# Substitutions in an antibody Fv modelled against a monooxygenase

The target is an antibiotic biosynthesis monooxygenase from Gammaproteobacteria.

Target (residues unprefixed): MSEITLQGYILVPEEDLAAVVAELPMHIALTLQESGCKAFEVTQDSGDARIFRVYEKFSNRSAFEAHQSRVEGSLWGSITANAERHYDISEGS

Starting Fv (heavy chain H: and light chain L:, each numbered sequentially): VH: QVQLVESGGGLVKPGGSLRLSCAASGFTSKSSAASWVRQAPGKGLEWVGRIISTKKVVTTDYAAPVKGRFTFSRDDSKNTLYLQMSSLKTEDTALYYCTTLVPGLSGYLAYSEYWGQGTLVTVSS VL: DIQMTQSPSSLSASVGDRVTITCRASQSVVPFLNWYQQKPGKAPKFLIYAYYNLAGGVPSRFRGSGSGTDFTLTISSLQPEDFATYYCQQFFGHSYTFGQGTKVEIK

This is the structural model for those sequences.
């Protein structure tokens, strides 16, 4: 029964930035509807428009893995395919 | 300097077809997100649909009243967006605007939304 | 689809007045709500995004606020150039609905 916390940021190529902005609302909405999603926050950095800071919390690893699988097959996954991901994932506490 | 110019509007009979164009100029990079918005005479704004276009994916979403009748596309060689309208109805009469998102020049204001002046479509017998 | 209801439909005000326009969504859209200003014969102007952020070049007398389903646009001291129609728009989903508009007129 260990909660999974993911936090960090993605760095989006400038040419994909408008698409990321346009799809972000749906990505947040779909994630918040997932069973086991306890928190999901994505905010654009005020200093660098290409950076989107991410905080995610899931009730267990199964919920987190279900989220990852859905994202992989989603429009968001396609739009962010060329983004650099810089995440820390922790379990429990 | 940055400009969106719509064209292709005109008078068409119900059941007819028309293709609108939105030519973009003055942009330093091509935008990956755009919309069409319409405004019937004397009425409010109505979103028509959007196109998201990256190297990896092109996807479109449409408002319910136009789904199945309107199709968005893009010609990257001309930096032009198209709205193909078919099975036109009198309630499609409106001024049609294209809009696009552009990354801002300052980091904290990452986006601007630009609008054209619109092109008028009149659907009448 | 998410319905957006603005109130009032119109209002009359004098230069210097404080003006408040409300927009209600049929479900939570936070933070994905924009405001636009439109003058007669002109294209809409992008005013506020993510319900409280001013777009570039927008005067500080404009303020957006809200929570959950209820959003407000406030003009702290109305200027002659602010007489226009104002629209809210949600972009939470793949269907970006507008409110019906609020016309701000000279008293």
């Amino acid at each position: 029964m260990s909660e999974i916390t993911l936090q960090g940021y993605i760095l989006v190529p400038e040419e994909d930035l408008a698409a990321v902005v346009a799809e972000l609302p749906m990505h947040i909405a779909l994630t918040l509807q997932e069973s086991g999603c306890k928190a999901f926050e994505v905010t654009q950095d005020s200093g660098d428009a290409r950076i989107f800071r991410v905080y995610e919390k899931f009730s267990n690893r199964s919920a987190f893995e279900a989220h990852q699988s859905r994202v992989e097959g989603s429009l968001w996954g396609s739009i962010t395919a060329n983004a650099e991901r810089h995440y820390d994932i922790s379990e429990g506490s | 300097q940055v400009q969106l110019v719509e064209s292709g509007g005109g008078l068409v009979k119900p059941g007819g077809s028309l293709r609108l164009s939105c030519a973009a100029s003055g942009f330093t990079s091509k935008s990956s997100a755009a919309s069409w918005v319409r405004q019937a005479p004397g009425k409010g704004l109505e979103w028509v649909g959007r196109i998201i276009s990256t190297k990896k994916v092109v996807t479109t979403d449409y408002a319910a009243p136009v789904k199945g009748r309107f199709t968005f596309s893009r010609d990257d060689s001309k930096n032009t967006l198209y709205l193909q309208m078919s099975s036109l109805k009198t309630e499609d009469t409106a001024l049609y605007y294209c809009t696009t998102l552009v990354p801002g020049l300052s980091g904290y204001l990452a986006y601007s939304e630009y609008w054209g002046q619109g092109t008028l479509v009149t659907v009448s017998s | 689809d998410i319905q957006m209801t603005q109130s009032p439909s119109s209002l009359s005000a004098s230069v210097g007045d404080r003006v408040t326009i409300t927009c209600r969504a049929s479900q939570s859209v936070v933070p994905f709500l924009n405001w636009y200003q439109q003058k007669p014969g002109k294209a809409p102007k992008f005013l506020i995004y993510a319900y409280y952020n001013l777009a570039g070049g927008v005067p500080s007398r404009f303020r957006g606020s809200g929570s959950g389903t209820d959003f407000t646009l406030t003009i702290s001291s109305l200027q002659p150039e602010d007489f226009a129609t104002y629209y809210c728009q949600q972009f939470f989903g793949h269907s970006y609905t507008f409110g019906q508009g609020t016309k701000v007129e000279i008293k």

Every structure and verdict here comes from computation, with nothing measured.

## H:serine 31 to leucine, H:leucine 101 to glutamate, H:tyrosine 108 to asparagine

H:Ser31 grazes Ala18, H:Leu101 rests on Val21, and H:Tyr108 on Ser46. Is this mutant's predicted binding weaker or stronger? Neither, so the starting design remains the parent sequence.

All three replacements make little or no contact. A new hydrogen bond from H:Thr28 to Glu14, and packing of H:Ser29 on Glu15, may compensate.

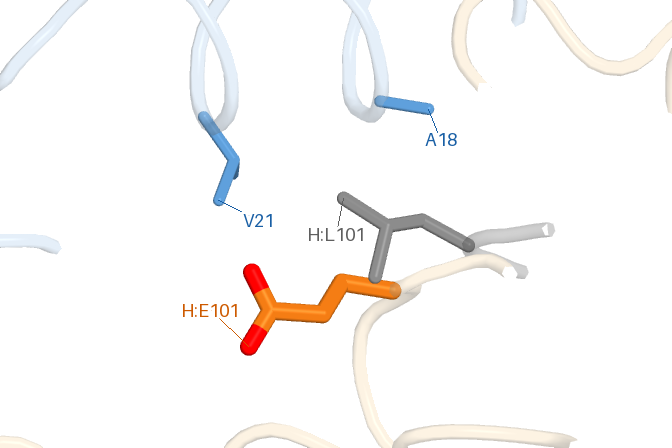
H:leucine 101 to glutamate beside Ala18 and Val21, with the old side chain gray, the new one orange and target residues blue. Only one of the repeated predictions is pictured each time, with dashes for its possible hydrogen bonds; only those that persist from model to model count as bonds in the text.

## H:glycine 104 to leucine, L:phenylalanine 32 to tryptophan

H:Gly104 has no steady contact, while L:Phe32 lies against Pro25 and Ile28. Would you expect these substitutions to help engage the target? Yes, they are predicted to help, and both enter the parent sequence.

L:Trp32 covers Leu24 and Pro25, a nonpolar patch that plausibly suits its broader ring. H:Leu104 only brushes Ala49, but nearby H:Tyr108 and H:Leu109 now reach Gln44, so either substitution could be responsible.

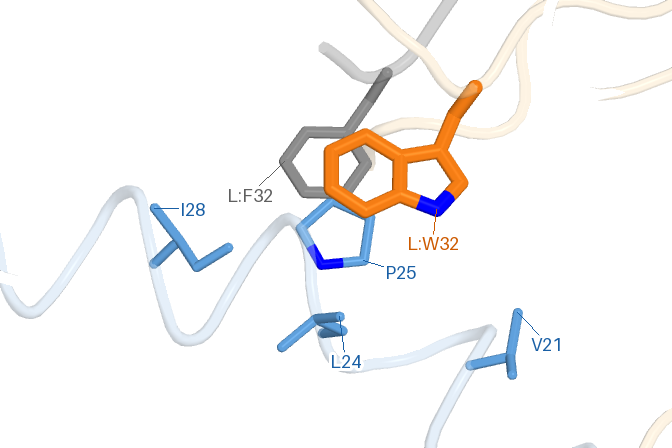
L:phenylalanine 32 to tryptophan, with Val21, Leu24, Pro25 and Ile28.

## H:alanine 34 to methionine, H:proline 103 to valine, L:histidine 94 to leucine

H:Ala34 has no steady contact. H:Pro103 sits on Leu17 and Ala18, and L:His94 hydrogen-bonds to Glu23 while touching Met26. In short, what is the expected effect on binding? It is expected to diminish sharply.

The mutant finds no reliable placement on the target. Leucine cannot make histidine's hydrogen bond, and methionine may crowd the antibody's interior, but the cause is unresolved.

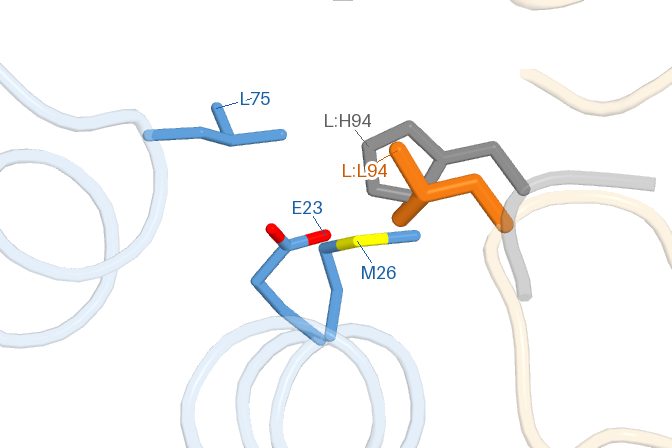
L:histidine 94 to leucine, overlaid on the parent's pose, with Glu23, Met26 and Leu75.

## H:serine 31 to aspartate, H:tyrosine 108 to serine, H:leucine 109 to methionine

H:Ser31 skims Ala18, H:Tyr108 leans on Gln44, and the H:Leu109 backbone hydrogen-bonds to Gln44. Is modelled binding worse or better? Worse, and the parent sequence stays.

Both Gln44 contacts vanish, as do hydrogen bonds from H:Ser32 and H:Leu105. H:Asp31 meets Glu15 and lies near Asp16, where like charges probably repel.

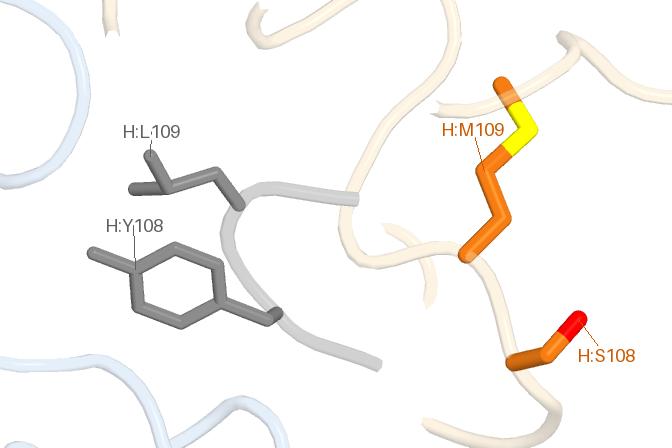
H:tyrosine 108 to serine and H:leucine 109 to methionine, with the parent overlaid on the new pose and no target residue near enough to draw.

## H:alanine 33 to valine, H:alanine 110 to leucine

H:Ala33 rests on Ala18, and H:Ala110 brushes Gln44. Does this pair strengthen or weaken the predicted complex? It does neither and is set aside.

H:Val33 spreads over Ala18, Ala19 and Ala22, while H:Leu110 stays marginal. H:Ser32 loses its hydrogen bond to the Glu15 backbone, perhaps cancelling the extra packing.

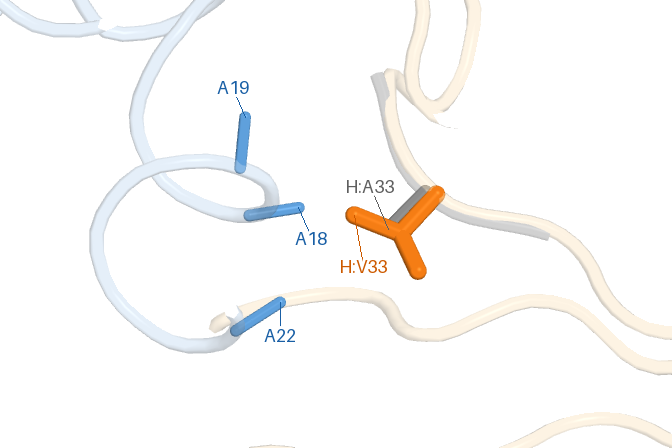
H:alanine 33 to valine, with Ala18, Ala19 and Ala22.

## H:alanine 110 to phenylalanine, L:tryptophan 32 to histidine, L:glycine 93 to methionine

H:Ala110 and L:Gly93 just reach Gln44 and Met26, respectively, and L:Trp32 covers Leu24 and Pro25. Weaker or stronger, in the prediction? Much weaker, so none is kept.

No dependable pose emerges. The smaller, more polar histidine may cover the nonpolar patch poorly, though either bulky newcomer could also disturb its loop.

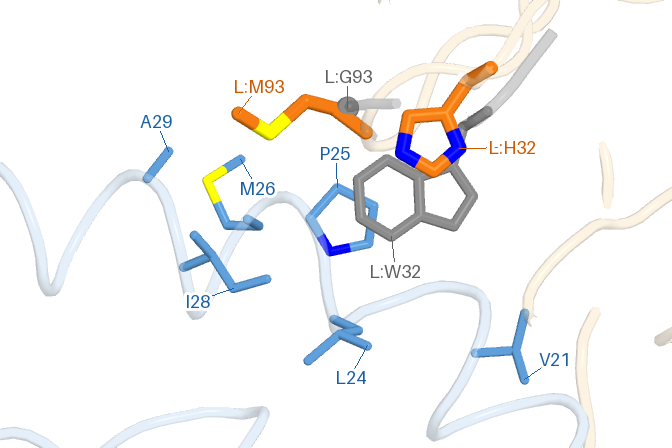
L:glycine 93 to methionine and L:tryptophan 32 to histidine, near Leu24, Pro25, Met26 and Ile28.

## H:isoleucine 52 to glutamate, H:leucine 104 to phenylalanine, H:leucine 105 to aspartate

H:Ile52 contacts Ala19 and Ile79, and H:Leu104 grazes Ala49. H:Leu105 lies on Glu14 and shares a backbone hydrogen bond with Ala49. Should these substitutions help engagement? No, they are predicted to hinder it severely and are dropped.

The binding position is uncertain. Plausibly, one new acid is ill suited to a nonpolar site and the other is repelled by Glu14.

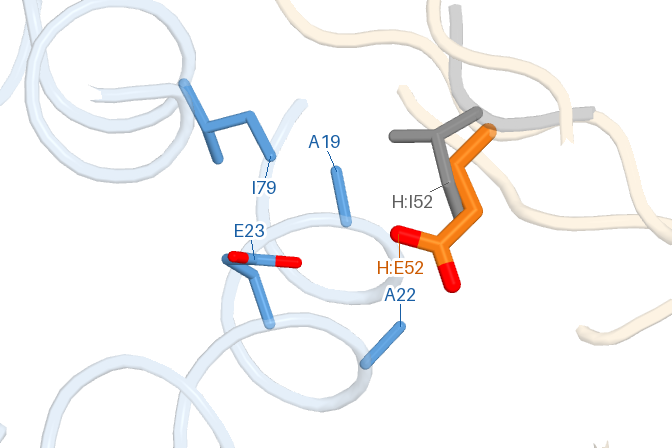
H:isoleucine 52 to glutamate, overlaid on the parent's pose, with Ala19, Ala22, Glu23 and Ile79.

## H:lysine 30 to tyrosine, H:alanine 33 to valine, H:serine 53 to tryptophan

H:Lys30 skims Glu15, H:Ala33 rests on Ala18, and H:Ser53 has no steady partner. What effect should we expect on binding? It is expected to improve, and all three join the parent sequence.

H:Tyr30 packs against Glu14, H:Val33 keeps Ala18, and H:Trp53 makes no lasting contact. The tyrosine's added surface may help, but these contacts explain little of the gain.

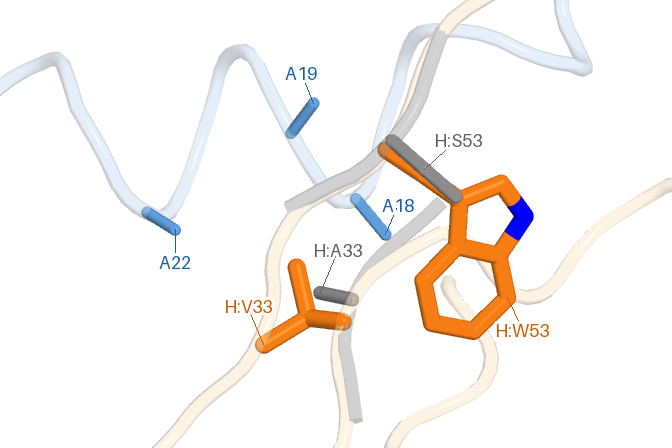
H:alanine 33 to valine and H:serine 53 to tryptophan, with Ala18, Ala19 and Ala22.

## H:arginine 50 to methionine, H:lysine 56 to valine, H:tyrosine 108 to histidine

H:Arg50 lightly touches Ala22 and Glu23, H:Lys56 lies on Ala81, and H:Tyr108 on Gln44. Is predicted binding worse or better here? Worse, leaving the parent sequence in place.

H:Val56 adds Ser78, and H:His108 hydrogen-bonds to the Gln44 backbone. However, H:Met50 loses touch, and the bond between H:Leu105 and Ala49 disappears. Removing two positive charges facing an acidic target may also cost something.

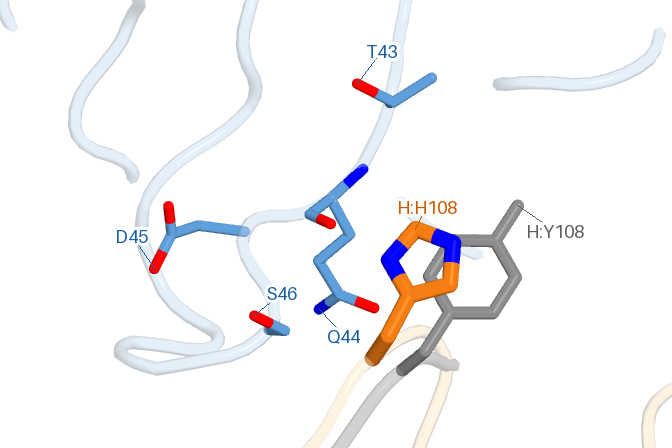
H:tyrosine 108 to histidine, with Thr43, Gln44, Asp45 and Ser46.

## H:isoleucine 52 to arginine, H:valine 57 to leucine

H:Ile52 sits on Ala19, and H:Val57 on Leu75 and Ser78. Does this mutant strengthen or weaken the modelled complex? It weakens it greatly and is discarded.

H:Arg52 forms a salt bridge with Glu23 but leaves Ala19, while L:His94 loses its hydrogen bond to Glu23. H:Leu57 gives up Leu75. The new charge pair apparently cannot repay these losses.

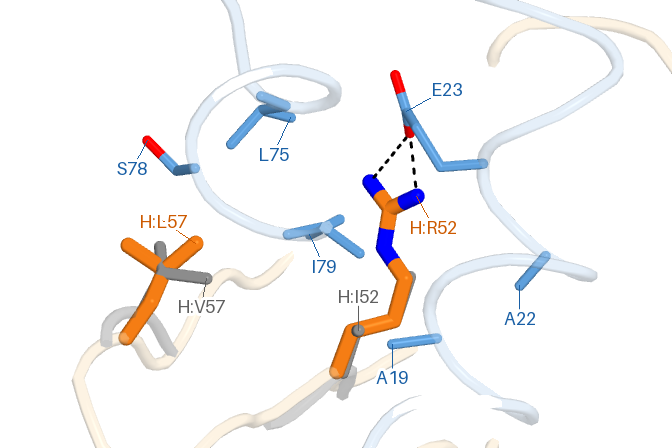
H:isoleucine 52 to arginine and H:valine 57 to leucine, with Ala19, Glu23, Leu75 and Ser78.

## H:tyrosine 108 to alanine, L:phenylalanine 92 to leucine

H:Tyr108 contacts Gln44, and L:Phe92 spans Pro25 and Ala29. With both rings removed, is computed binding weaker or stronger? Neither, and the parent sequence stands.

H:Ala108 still reaches Gln44, and L:Leu92 holds Pro25. Neither ring seems essential, though new contacts elsewhere, including a salt bridge from H:Lys55 to Glu15, may mask a cost.

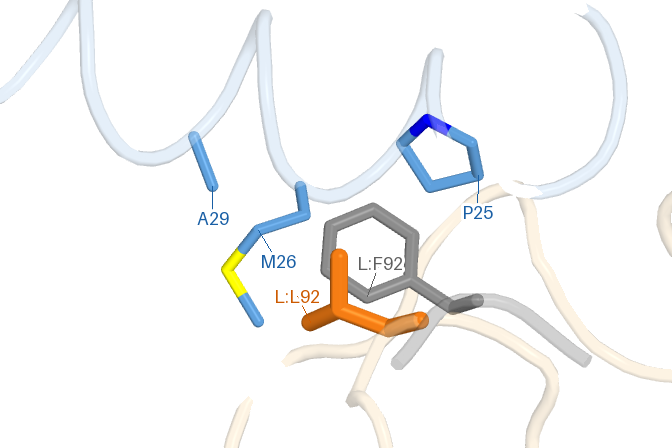
L:phenylalanine 92 to leucine, with Pro25, Met26 and Ala29.

## H:isoleucine 52 to methionine, H:leucine 105 to valine, H:serine 106 to threonine

H:Ile52 touches Ala19, H:Leu105 holds Glu14 and Ala49, and H:Ser106 skims Ser46, Gly47 and Ala49. Would you expect these conservative substitutions to help? No, the prediction is poorer engagement, so they are left behind.

H:Met52 packs on Ala19 and Ile79, but H:Val105 and H:Thr106 largely lose contact, and backbone hydrogen bonds to Ala49 and Ser46 break. Two adjacent residues branching near the backbone may reshape CDR-H3.

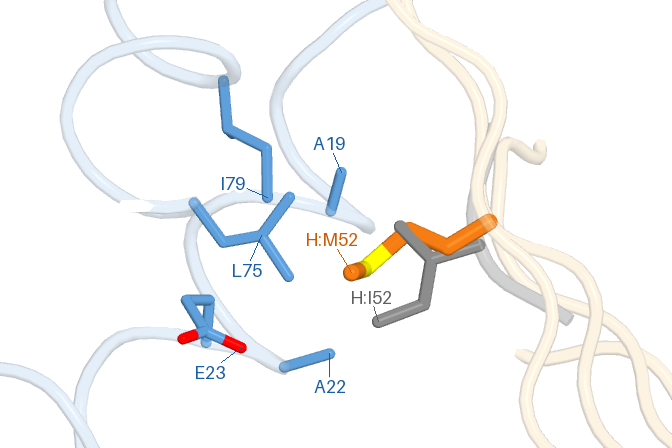
H:isoleucine 52 to methionine, with Ala19, Ala22 and Ile79.

## H:tyrosine 108 to proline, L:tryptophan 32 to phenylalanine

H:Tyr108 leans on Gln44, and L:Trp32 on Leu24 and Pro25. Briefly, what should happen to binding? It is expected to diminish, and the pair is not retained.

H:Pro108 merely brushes Ser46, and L:Phe32 trades Leu24 for Ile28. The smaller ring may matter, as may proline's constraint on the loop.

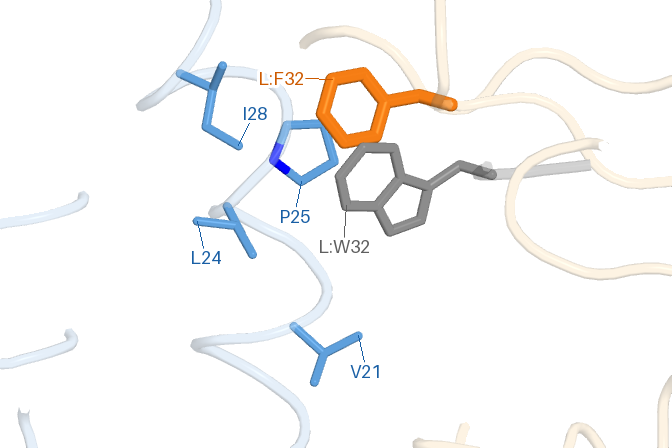
L:tryptophan 32 to phenylalanine, with Val21, Leu24, Pro25 and Ile28.

## H:serine 32 to tyrosine, H:proline 103 to phenylalanine, L:histidine 94 to tyrosine

H:Ser32 hydrogen-bonds to the Ala19 backbone, H:Pro103 covers Leu17 and Ala18, and L:His94 engages Glu23 and Met26. Is predicted binding worse or better with these aromatics? Far worse, so the parent sequence remains.

L:Tyr94 preserves both contacts, but H:Tyr32 loses serine's bond. H:Phe103 reaches Leu17, Val21, Gln44 and Ala49, while the loop's backbone bonds to Ser46 and Ala49 disappear. Its bulk may displace the loop.

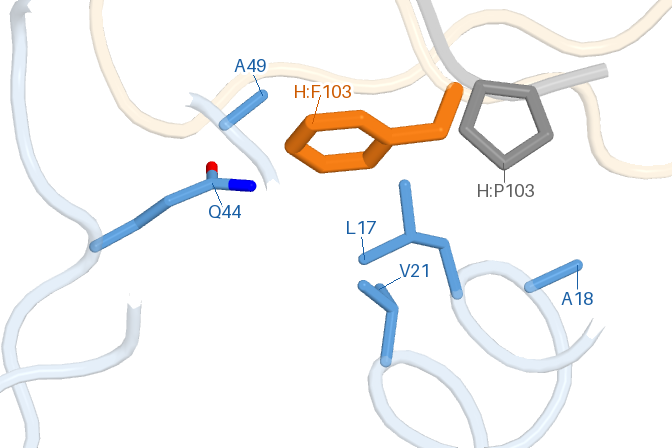
H:proline 103 to phenylalanine, with Leu17, Ala18, Val21, Gln44 and Ala49.

## H:leucine 109 to serine, L:phenylalanine 91 to tyrosine, L:phenylalanine 92 to leucine

The H:Leu109 backbone bonds to Gln44, L:Phe91 grazes Pro25, and L:Phe92 contacts Pro25 and Ala29. Do these substitutions strengthen or weaken the computed complex? They strengthen it, and this mutant becomes the parent sequence.

L:Tyr91 and L:Leu92 both pack on Pro25. CDR-H3 releases Gln44 and its bond to Ser46, while H:Leu101 and H:Tyr111 settle on Val21 and H:Val33 reaches Ala22. Closer packing on this helix seems to outweigh the losses, though no single substitution can claim credit.

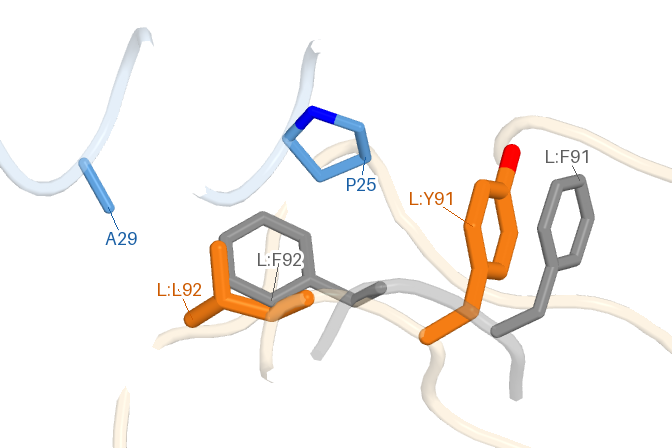
L:phenylalanine 92 to leucine and L:phenylalanine 91 to tyrosine, with Pro25 and Ala29.

## H:proline 103 to valine, L:histidine 94 to leucine

H:Pro103 rests on Leu17 and Ala18, and L:His94 hydrogen-bonds to Glu23 and touches Met26. Weaker or stronger, as modelled? Neither, so nothing is carried forward.

H:Val103 adds Val21 and L:Leu94 keeps Met26, perhaps offsetting the loss of both the histidine's bond and the H:Arg50 salt bridge to Glu23. This casts suspicion on H:Met34 in the earlier mutant containing this pair, although the parent sequence has since changed.

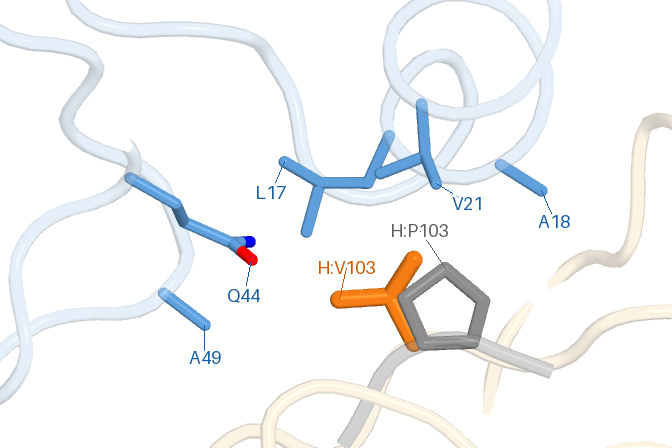
H:proline 103 to valine, with Leu17, Ala18 and Val21.

## H:lysine 56 to asparagine, H:proline 103 to phenylalanine, L:tryptophan 32 to phenylalanine

H:Lys56 lies on Ala81, H:Pro103 on Leu17 and Ala18, and L:Trp32 on Leu24, Pro25 and Ile28. Would you expect this mutant to engage better? No, it is predicted to engage less well and is set aside.

H:Asn56 hydrogen-bonds to the Ser78 backbone and H:Phe103 adds Val21 and Ala49, but L:Phe32 retains only Pro25. Reduced coverage there is one plausible cause, and crowding at H:103 another.

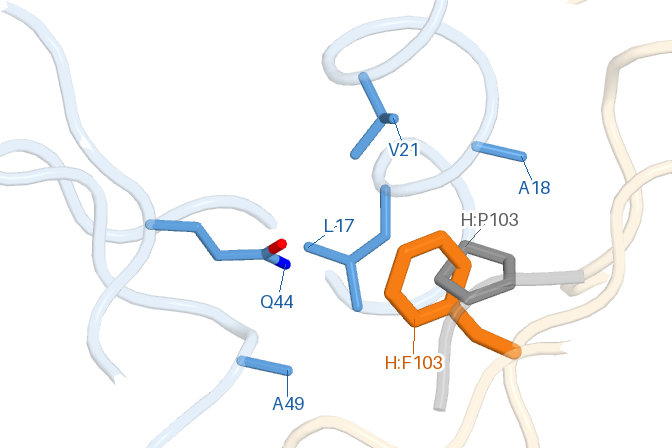
H:proline 103 to phenylalanine, with Leu17, Ala18, Val21 and Ala49.

## What the predictions favor

The best design carries H:Tyr30, H:Val33, H:Trp53, H:Leu104, H:Ser109, L:Trp32, L:Tyr91 and L:Leu92. Its interface is confidently modelled, and its predicted binding is far better than at the start.

Final Fv: VH: QVQLVESGGGLVKPGGSLRLSCAASGFTSYSSVASWVRQAPGKGLEWVGRIIWTKKVVTTDYAAPVKGRFTFSRDDSKNTLYLQMSSLKTEDTALYYCTTLVPLLSGYSAYSEYWGQGTLVTVSS VL: DIQMTQSPSSLSASVGDRVTITCRASQSVVPWLNWYQQKPGKAPKFLIYAYYNLAGGVPSRFRGSGSGTDFTLTISSLQPEDFATYYCQQYLGHSYTFGQGTKVEIK

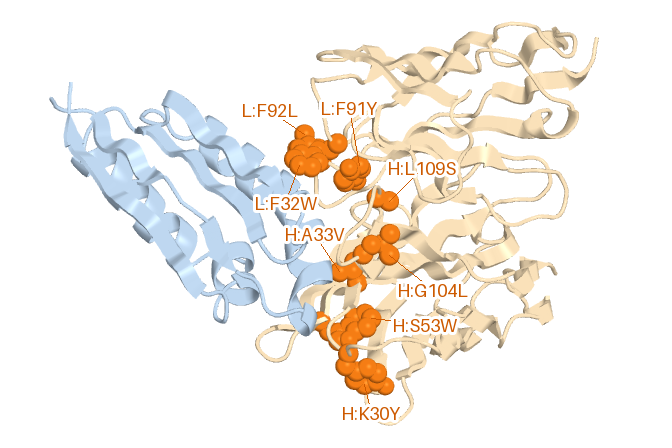
The whole final complex, with the target pale blue, the binder pale orange and side chains that differ from the start as orange spheres.

The predictions favor nonpolar coverage of the target's helical face from Leu17 to Ile28. Compact side chains suit Leu17, Ala18, Ala19 and Ala22, supplied by H:Val33, H:Ile52 and proline or valine at H:103. H:Leu101 and H:Tyr111 cover Val21. Around Pro25, the preference is for the broad ring of L:Trp32, supported by L:Tyr91 and L:Leu92.

At the edges, H:Leu105 rests on Glu14, H:Val57 and H:Thr59 on Leu75, and H:Lys56 on Ala81. H:Arg50 and L:His94 suit acidic Glu23, although those polar bonds appear replaceable, as do the contacts with Gln44.

Because the substitutions come in groups, the warnings are inferences. The predictions disfavor charge at H:52, acids beside Glu14 to Asp16, phenylalanine at H:103 and smaller rings at L:32. They also caution against added bulk at H:34 and against new contacts gained at the expense of packing on the helix.